# A nanobody interface with 4'-phosphopantetheinyl transferase

Target, 4'-phosphopantetheinyl transferase from Bacilli: MVEEAIELLKQQTGIATKAEDWGEESVTLGSYEVDPDTIPVGIELPSFVLATMYLYMANQQEFVVYFLEDSFTHQSIAKGLLVDGKLVWSAV

Starting nanobody, numbered sequentially: QVQLVESGGGLVRTGGSLRLSCAASGSISSLLLIKWYRQAPGLQREWIATIFGSNFKNYASSVEGRFTGSRENEETVYLYLNNLEPEDTAVYYCEVSLILRPKHYWGQGTQVTVSS

Folding the sequences together gives this model.
């Protein structure tokens, strides 16, 4: 999964990174805890999602690549890139 | 409501060391993205460190090599300040950012004073 974050960041920003440059953390969130401004418009979330998040920092900017999946079935829901907390790219 | 408490500041001589703590209370069971800032009198708040998950640590160049962050557990993070200089005199703050959630939380700050 970090390899997908590396690829996504490079595609969206041109920044090349290595696996050791990234932090990783996963958390289960209730659907009400997800800020709708951080995900694709109009998607329906299950009651609980597993969010896997990758953090890279350069020049005091924060890049977060996240992957959301259904916490029960593990089916993919969405992925996105946040720059300084703002959604700049996402996909279902 | 999450509340953050910074502690461990004080008065030290040049070359001294301190350990600052950032502890969460309230509804958060873990600290996800922790940032340390400092603000000296008359200056803008300066980012100095970011702690994310168990292994990610990043520092401002002004403190790299002298300051070390450490995540103690899901509720507490330390910042070790070594080889302190008078220019490190400031109020130190921690902030928690809950990625994908709308809230950021700040503490009240802890004063660090470095004498010659």
């Amino acid at each position: 999964m970090v390899e997908e974050a590396i690829e996504l960041l490079k595609q969206q920003t041109g920044i090349a990174t290595k696996a050791e440059d990234w932090g990783e953390e996963s958390v289960t969130l209730g659907s009400y805890e997800v800020d709708p401004d951080t995900i694709p418009v109009g998607i329906e979330l299950p009651s609980f999602v597993l969010a896997t998040m990758y953090l890279y920092m350069a020049n005091q900017q924060e890049f977060v690549v996240y992957f959301l999946e259904d916490s029960f079935t593990h089916q993919s829901i969405a992925k996105g890139l946040l720059v300084d907390g703002k959604l700049v790219w996402s996909a279902v | 409501q999450v509340q953050l408490v910074e502690s461990g500041g004080g008065l030290v001589r040049t070359g001294g060391s301190l350990r600052l703590s950032c502890a969460a209370s309230g509804s958060i069971s873990s600290l996800l993205l922790i940032k340390w800032y400092r603000q000296a009198p008359g200056l803008q708040r300066e980012w100095i460190a970011t702690i994310f998950g168990s292994n990610f640590k990043n520092y401002a160049s002004s403190v790299e090599g002298r300051f070390t962050g450490s995540r103690e557990n899901e509720e507490t993070v330390y910042l070790y300040l070594n080889n302190l200089e008078p220019e490190d005199t400031a109020v130190y703050y921690c902030e928690v950012s809950l990625i994908l959630r709308p809230k950021h939380y700040w503490g009240q700050g802890t004063q660090v004073t470095v004498s010659s």

All structures here are predicted, and every binding outcome is computed from them rather than measured.

## Across the three CDRs

Step 1 swaps binder leucine 33 to isoleucine, phenylalanine 56 to aspartate, leucine 100 to isoleucine and proline 102 to asparagine, and the result ranks lower. Ile100 and Asn102 gain hydrogen bonds to target Thr38 and Asp35, respectively, but Asp56 gives up the ring's packing against target Gly23, Leu55 and Met57. Losing that nonpolar cover may outweigh the gains. The starting sequence remains the working design.

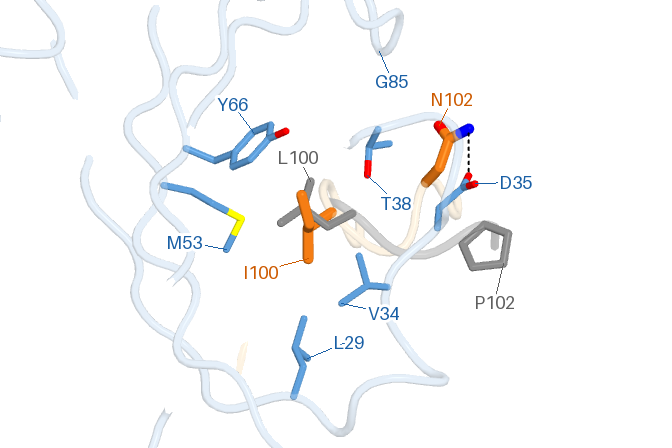
Leucine 100 to isoleucine and proline 102 to asparagine near target Asp35, Thr38 and Tyr66, with old side chains gray, new ones orange and target residues blue. In every panel, a dashed line is a polar contact in that particular model; the discussion ignores those that don't recur across predictions.

Step 2 changes leucine 33 to arginine, asparagine 58 to aspartate, isoleucine 99 to alanine and arginine 101 to serine. Predicted binding is about the same. Arg33 forms a salt bridge with target Glu62, while the bridge to target Glu33 disappears, as do contacts with target Met57 and Val64. These may roughly cancel, and nothing is carried forward.

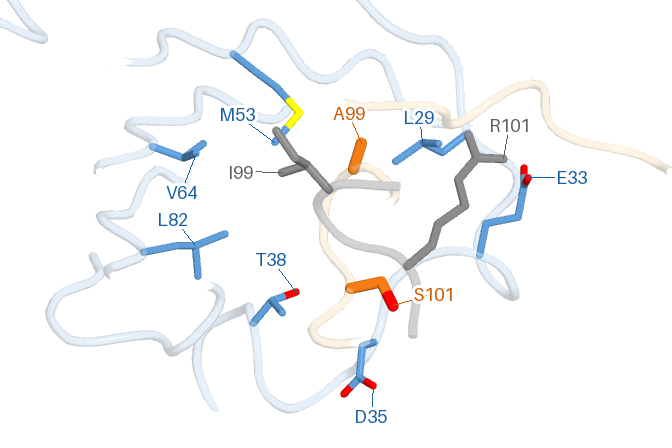
Isoleucine 99 to alanine and arginine 101 to serine near target Glu33, Met53 and Val64.

Step 3 combines serine 30 to aspartate, asparagine 58 to serine, leucine 100 to methionine and proline 102 to alanine, and is predicted to bind better. Met100 keeps the backbone hydrogen bond to target Asp35 and extends its packing from target Tyr66 to Leu68. Ala102 settles against target Asp35, Ser58 still meets target Met57, and Asp30 grazes target Val27. No swap can claim sole credit, and all four enter the working design.

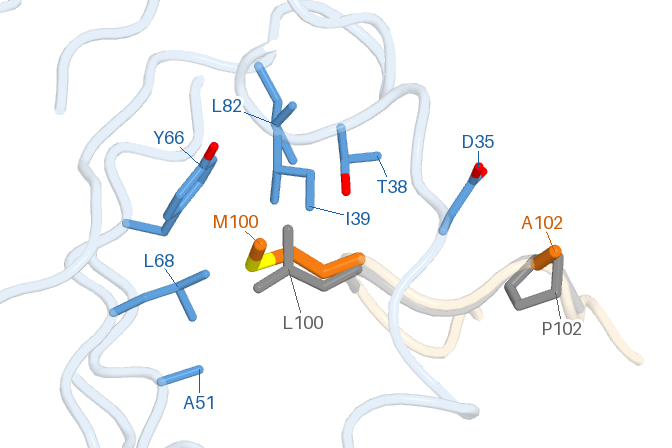
Leucine 100 to methionine and proline 102 to alanine near target Asp35, Tyr66 and Leu68.

## CDR2 and its surroundings

Step 4, phenylalanine 52 to methionine, is strongly disfavored by the calculation. The ring lies against target Gly23, Glu24, Glu25, Met53 and Leu55. Methionine misses target Met53, and binder Ser54 loses a hydrogen bond to target Glu25. Glycine leaves a strand's backbone exposed, which plausibly suits a flat ring better than a flexible chain.

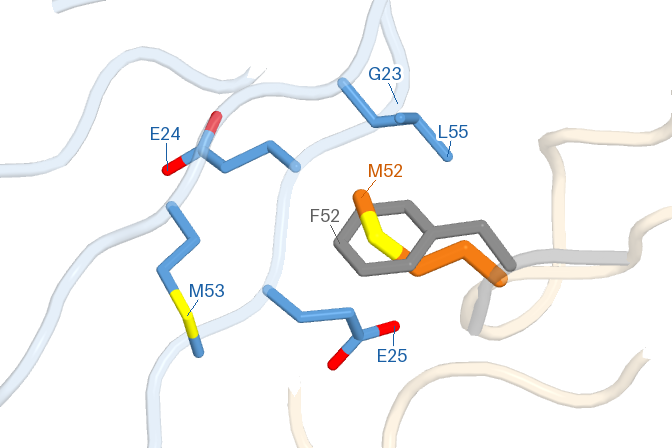
Phenylalanine 52 to methionine beside target Gly23, Glu25, Met53 and Leu55.

Step 5 takes phenylalanine 56 to tyrosine, which is predicted to improve binding. The ring still covers target Gly23, Leu55 and Met57, now also touches target Trp22, and gains a hydrogen bond to the Met57 backbone. The hydroxyl appears to add a polar anchor without sacrificing packing. Tyr56 joins the working design.

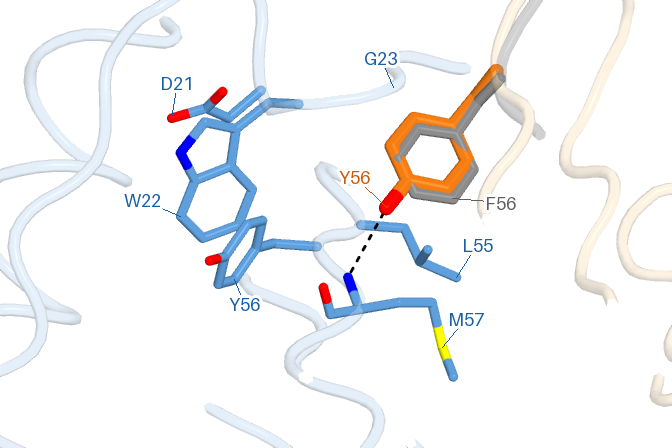
Phenylalanine 56 to tyrosine among target Trp22, Gly23, Leu55 and Met57.

Step 6 swaps phenylalanine 52 to histidine, tyrosine 56 to isoleucine, serine 58 to methionine and methionine 100 to asparagine, and ranks far lower. The prediction finds no reliable placement for the binder, so the new contacts are unknown. Replacing three major packing residues together may remove too much support.

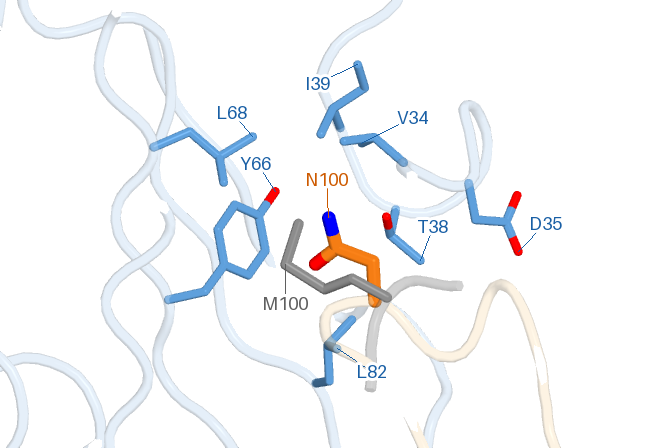
Methionine 100 to asparagine, shown with target Asp35, Thr38, Tyr66 and Leu68.

For step 7, phenylalanine 52 to leucine, the predicted effect is strongly negative. Leucine retains target Gly23 and Glu25 but loses Glu24, Met53 and Leu55. Hydrophobicity alone seems insufficient without the ring's breadth.

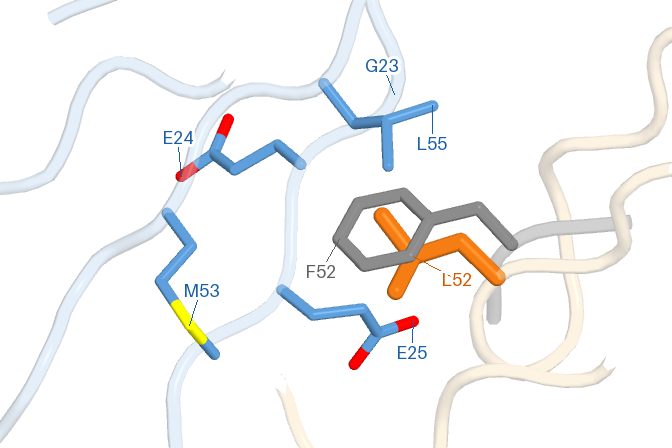
Phenylalanine 52 to leucine near target Gly23, Glu25 and Met53.

Step 8 pairs serine 58 to isoleucine with isoleucine 99 to leucine, and is predicted to bind much worse. Both residues keep their partners: target Met57 for the first, target Met53 and Val64 for the second. Elsewhere, binder Leu33, Trp47 and Tyr56 lose packing against target Leu55, Asn59 and Met57, respectively. The altered shapes may disturb how their neighbors sit.

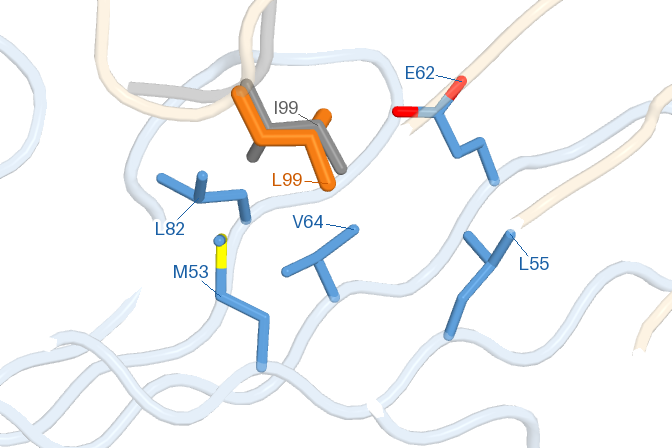
Isoleucine 99 to leucine beside target Met53 and Val64.

Step 9, phenylalanine 52 to isoleucine, ranks far lower. Of the ring's partners only target Leu55 remains, and binder Tyr56 loses target Trp22 and Leu55. This suggests that Phe52 also helps seat the neighboring ring.

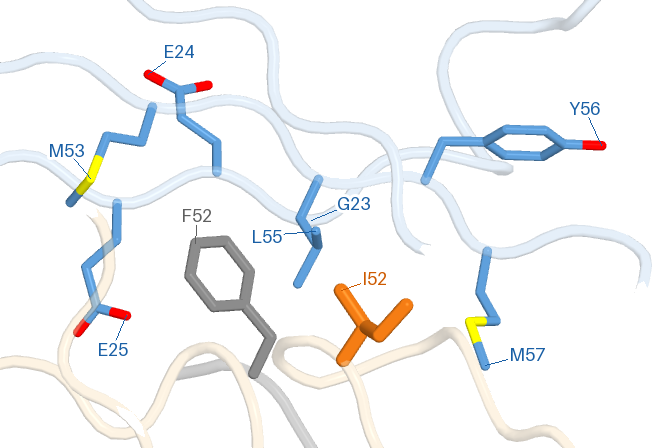
Phenylalanine 52 to isoleucine near target Gly23, Met53 and Leu55.

Step 10 turns phenylalanine 52 to lysine and is predicted to impair binding severely. No trustworthy complex emerges. Target Glu24 and Glu25 might look like partners for a positive charge, but lysine probably cannot replace the ring's packing.

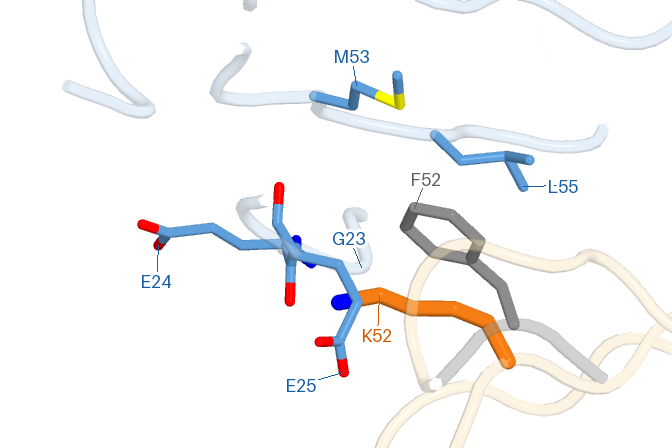
Phenylalanine 52 to lysine, laid onto the earlier design's pose beside target Glu24, Glu25 and Leu55.

## CDR3 and neighboring loops

Step 11, methionine 100 to valine, is disfavored by the calculation. In the working design, Met100 packs against target Thr38, Met53, Tyr66 and Leu68. Valine keeps only Tyr66 and the backbone hydrogen bond to target Asp35, so it looks too short for this pocket.

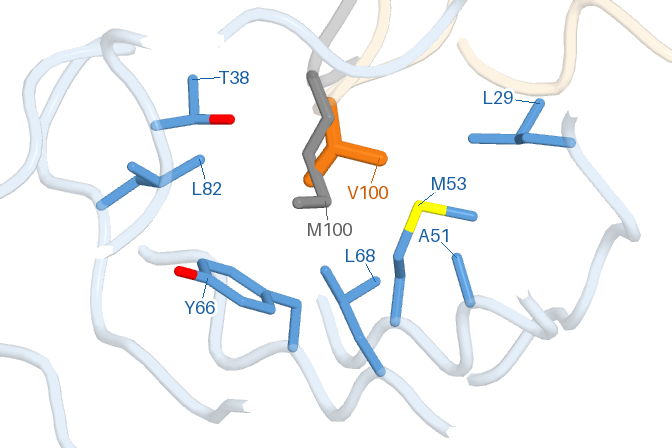
Methionine 100 to valine among target Thr38, Met53, Tyr66 and Leu68.

With step 12, methionine 100 to isoleucine, the binder ranks lower. Isoleucine preserves the same backbone bond and Tyr66 contact and adds target Leu29, yet also misses target Thr38, Met53 and Leu68. A long, unbranched chain seems to reach farther in than one branching near the backbone.

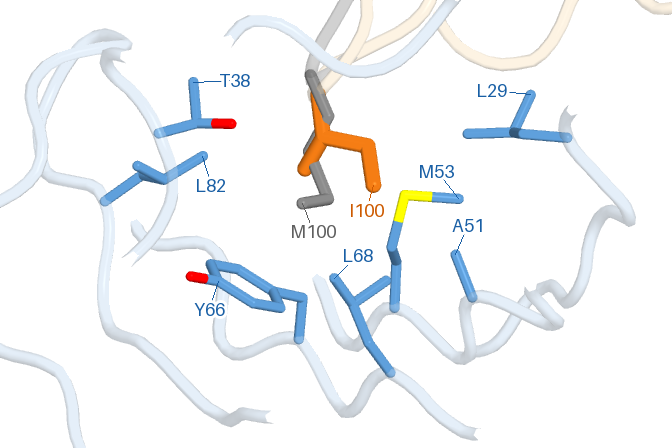
Methionine 100 to isoleucine near target Leu29, Tyr66 and Leu68.

Step 13 combines leucine 33 to aspartate, serine 58 to phenylalanine, isoleucine 99 to phenylalanine and methionine 100 to asparagine. The predicted effect is strongly negative. The binder shifts, with Phe99 taking over Met100's contacts with target Tyr66 and Leu68. Asn100 bonds to target Thr38, but the backbone bond to target Asp35 goes, as does Tyr56's bond to target Met57. Asp33 also places a negative charge near target Glu62. The extra aromatic packing apparently cannot compensate.

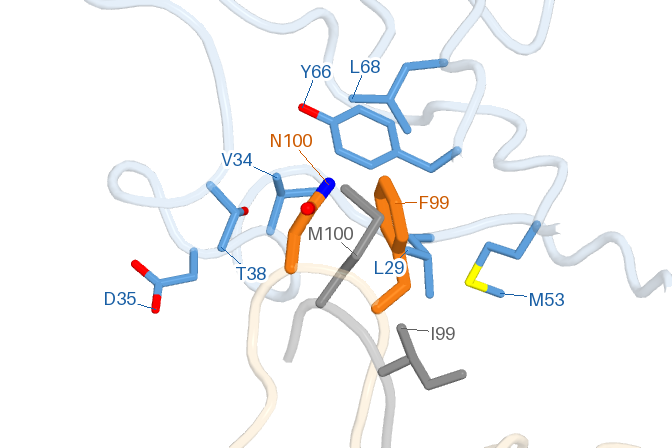
Methionine 100 to asparagine and isoleucine 99 to phenylalanine near target Asp35, Thr38, Tyr66 and Leu68.

Step 14 swaps leucine 33 to isoleucine, phenylalanine 52 to tyrosine, isoleucine 99 to leucine and arginine 101 to glutamine, and is predicted to bind far worse. Ile33 loses target Leu55, and Tyr52 trades packing against target Met53 for a hydrogen bond to its backbone. Leu99 and Gln101 keep their partners, though glutamine removes a positive charge beside target Glu33. The cost cannot be assigned to one swap.

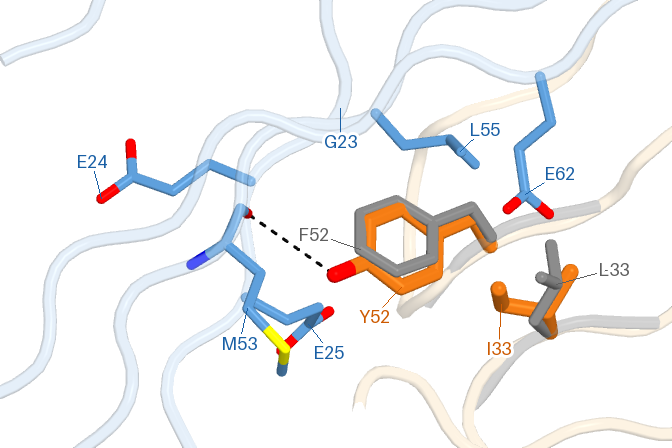
Phenylalanine 52 to tyrosine and leucine 33 to isoleucine near target Met53, Leu55 and Glu62.

Step 15 brings phenylalanine 52 to isoleucine, tyrosine 56 to glutamine, methionine 100 to leucine and alanine 102 to tyrosine, and ranks much lower. Ile52 leaves the target's Gly23 to Glu25 stretch, Gln56 loses the bond to target Met57, and Leu100 misses target Thr38 and Leu68. Tyr102 meets target Asp35, as alanine does. Ile52 is heavily disfavored alone, so this says little about the other swaps.

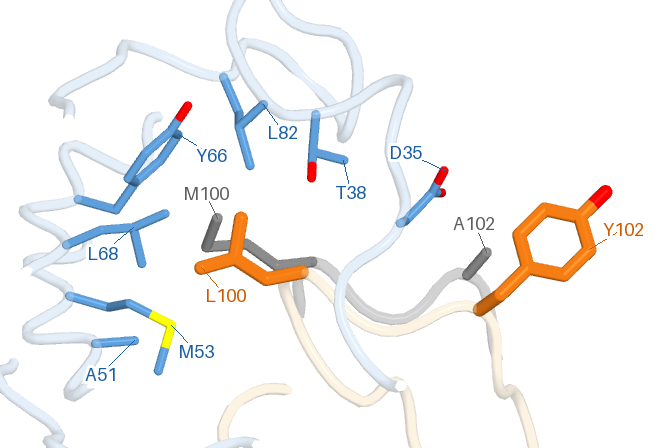
Methionine 100 to leucine and alanine 102 to tyrosine near target Asp35, Tyr66 and Leu68.

## Around target Glu62, and CDR2

Step 16, serine 97 to histidine, is favored by the calculation. Serine has no consistent target contact, whereas the longer histidine hydrogen-bonds to target Glu62. Binder Leu33 and Asp30 gain packing too, although Met100 loses target Met53 and Arg101 loses target Leu29. Reaching the carboxylate with a donor is the likely benefit, and His97 enters the working design.

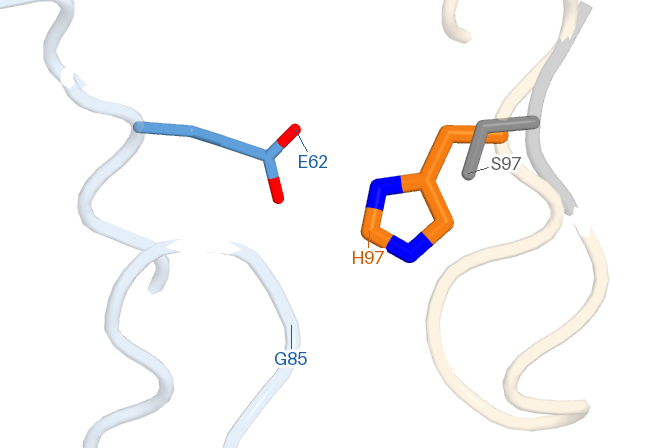
Serine 97 to histidine beside target Glu62.

Step 17 swaps isoleucine 34 to methionine and lysine 57 to tyrosine, and the predicted effect is positive. Neither binder position touches the target consistently, before or after, so contacts do not explain the gain. Both swaps are carried forward.

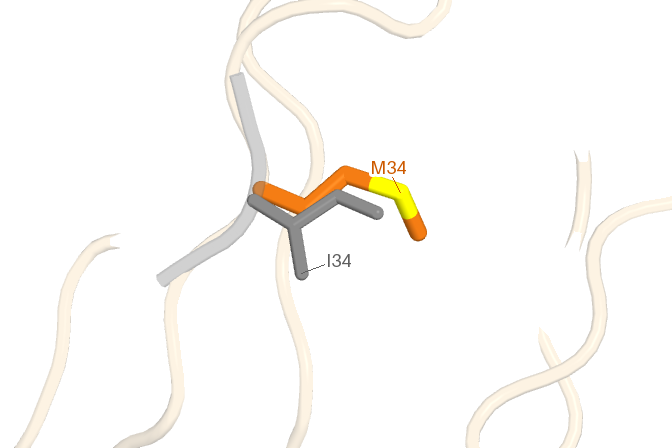
Isoleucine 34 to methionine, with no target residue close enough to draw.

Step 18, phenylalanine 52 to tyrosine, is predicted to impair binding. As in step 14, a hydrogen bond to the backbone of target Met53 replaces packing against that residue, and binder Trp47 loses target Asn59. Unlike at binder position 56, the hydroxyl seems to cost more in fit than it returns.

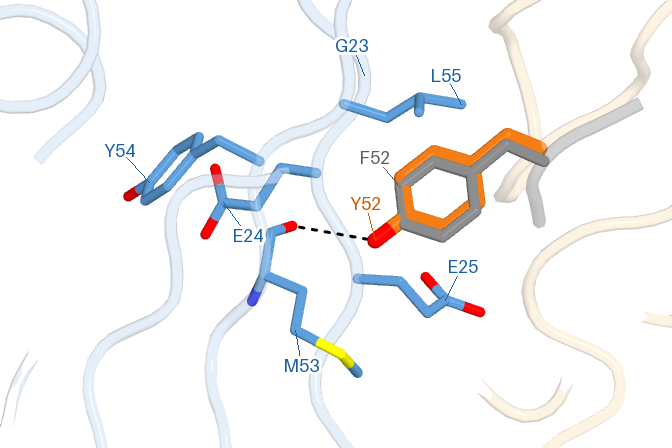
Phenylalanine 52 to tyrosine near target Gly23, Glu25, Met53 and Leu55.

## What the target wants

The best design overall comes from step 17, combines the swaps from steps 3, 5, 16 and 17, and ranks far higher than the start: QVQLVESGGGLVRTGGSLRLSCAASGSISDLLLMKWYRQAPGLQREWIATIFGSNYYSYASSVEGRFTGSRENEETVYLYLNNLEPEDTAVYYCEVHLIMRAKHYWGQGTQVTVSS

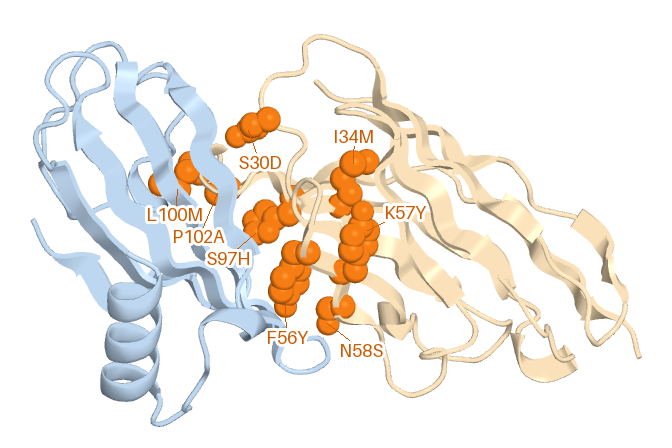
The final complex, with the target pale blue, the binder pale orange and side chains that differ from the start as orange spheres.

The predictions favor two aromatic rings in CDR2: Phe52 across target Gly23 to Glu25, Met53 and Leu55, and Tyr56 packing beside it while bonding to the backbone of target Met57. In CDR3 they favor the long, flexible Met100 against target Tyr66 and Leu68, its backbone paired with target Asp35, and the donor His97 at target Glu62.

The best design also retains Ile99 against target Met53 and Val64, Trp47 against target Met57, Asn59 and Gln60, and salt bridges from Lys35 and Arg101 to target Glu62 and Glu33, though none is tested alone.

The calculations disfavor every tested replacement of Phe52, even tyrosine, along with valine or isoleucine in place of Met100. With less certainty, since these appear only in combinations, they also argue against losing the ring at binder position 56, adding bulk at 58, using leucine or phenylalanine at 99, and placing a negative charge near target Glu62.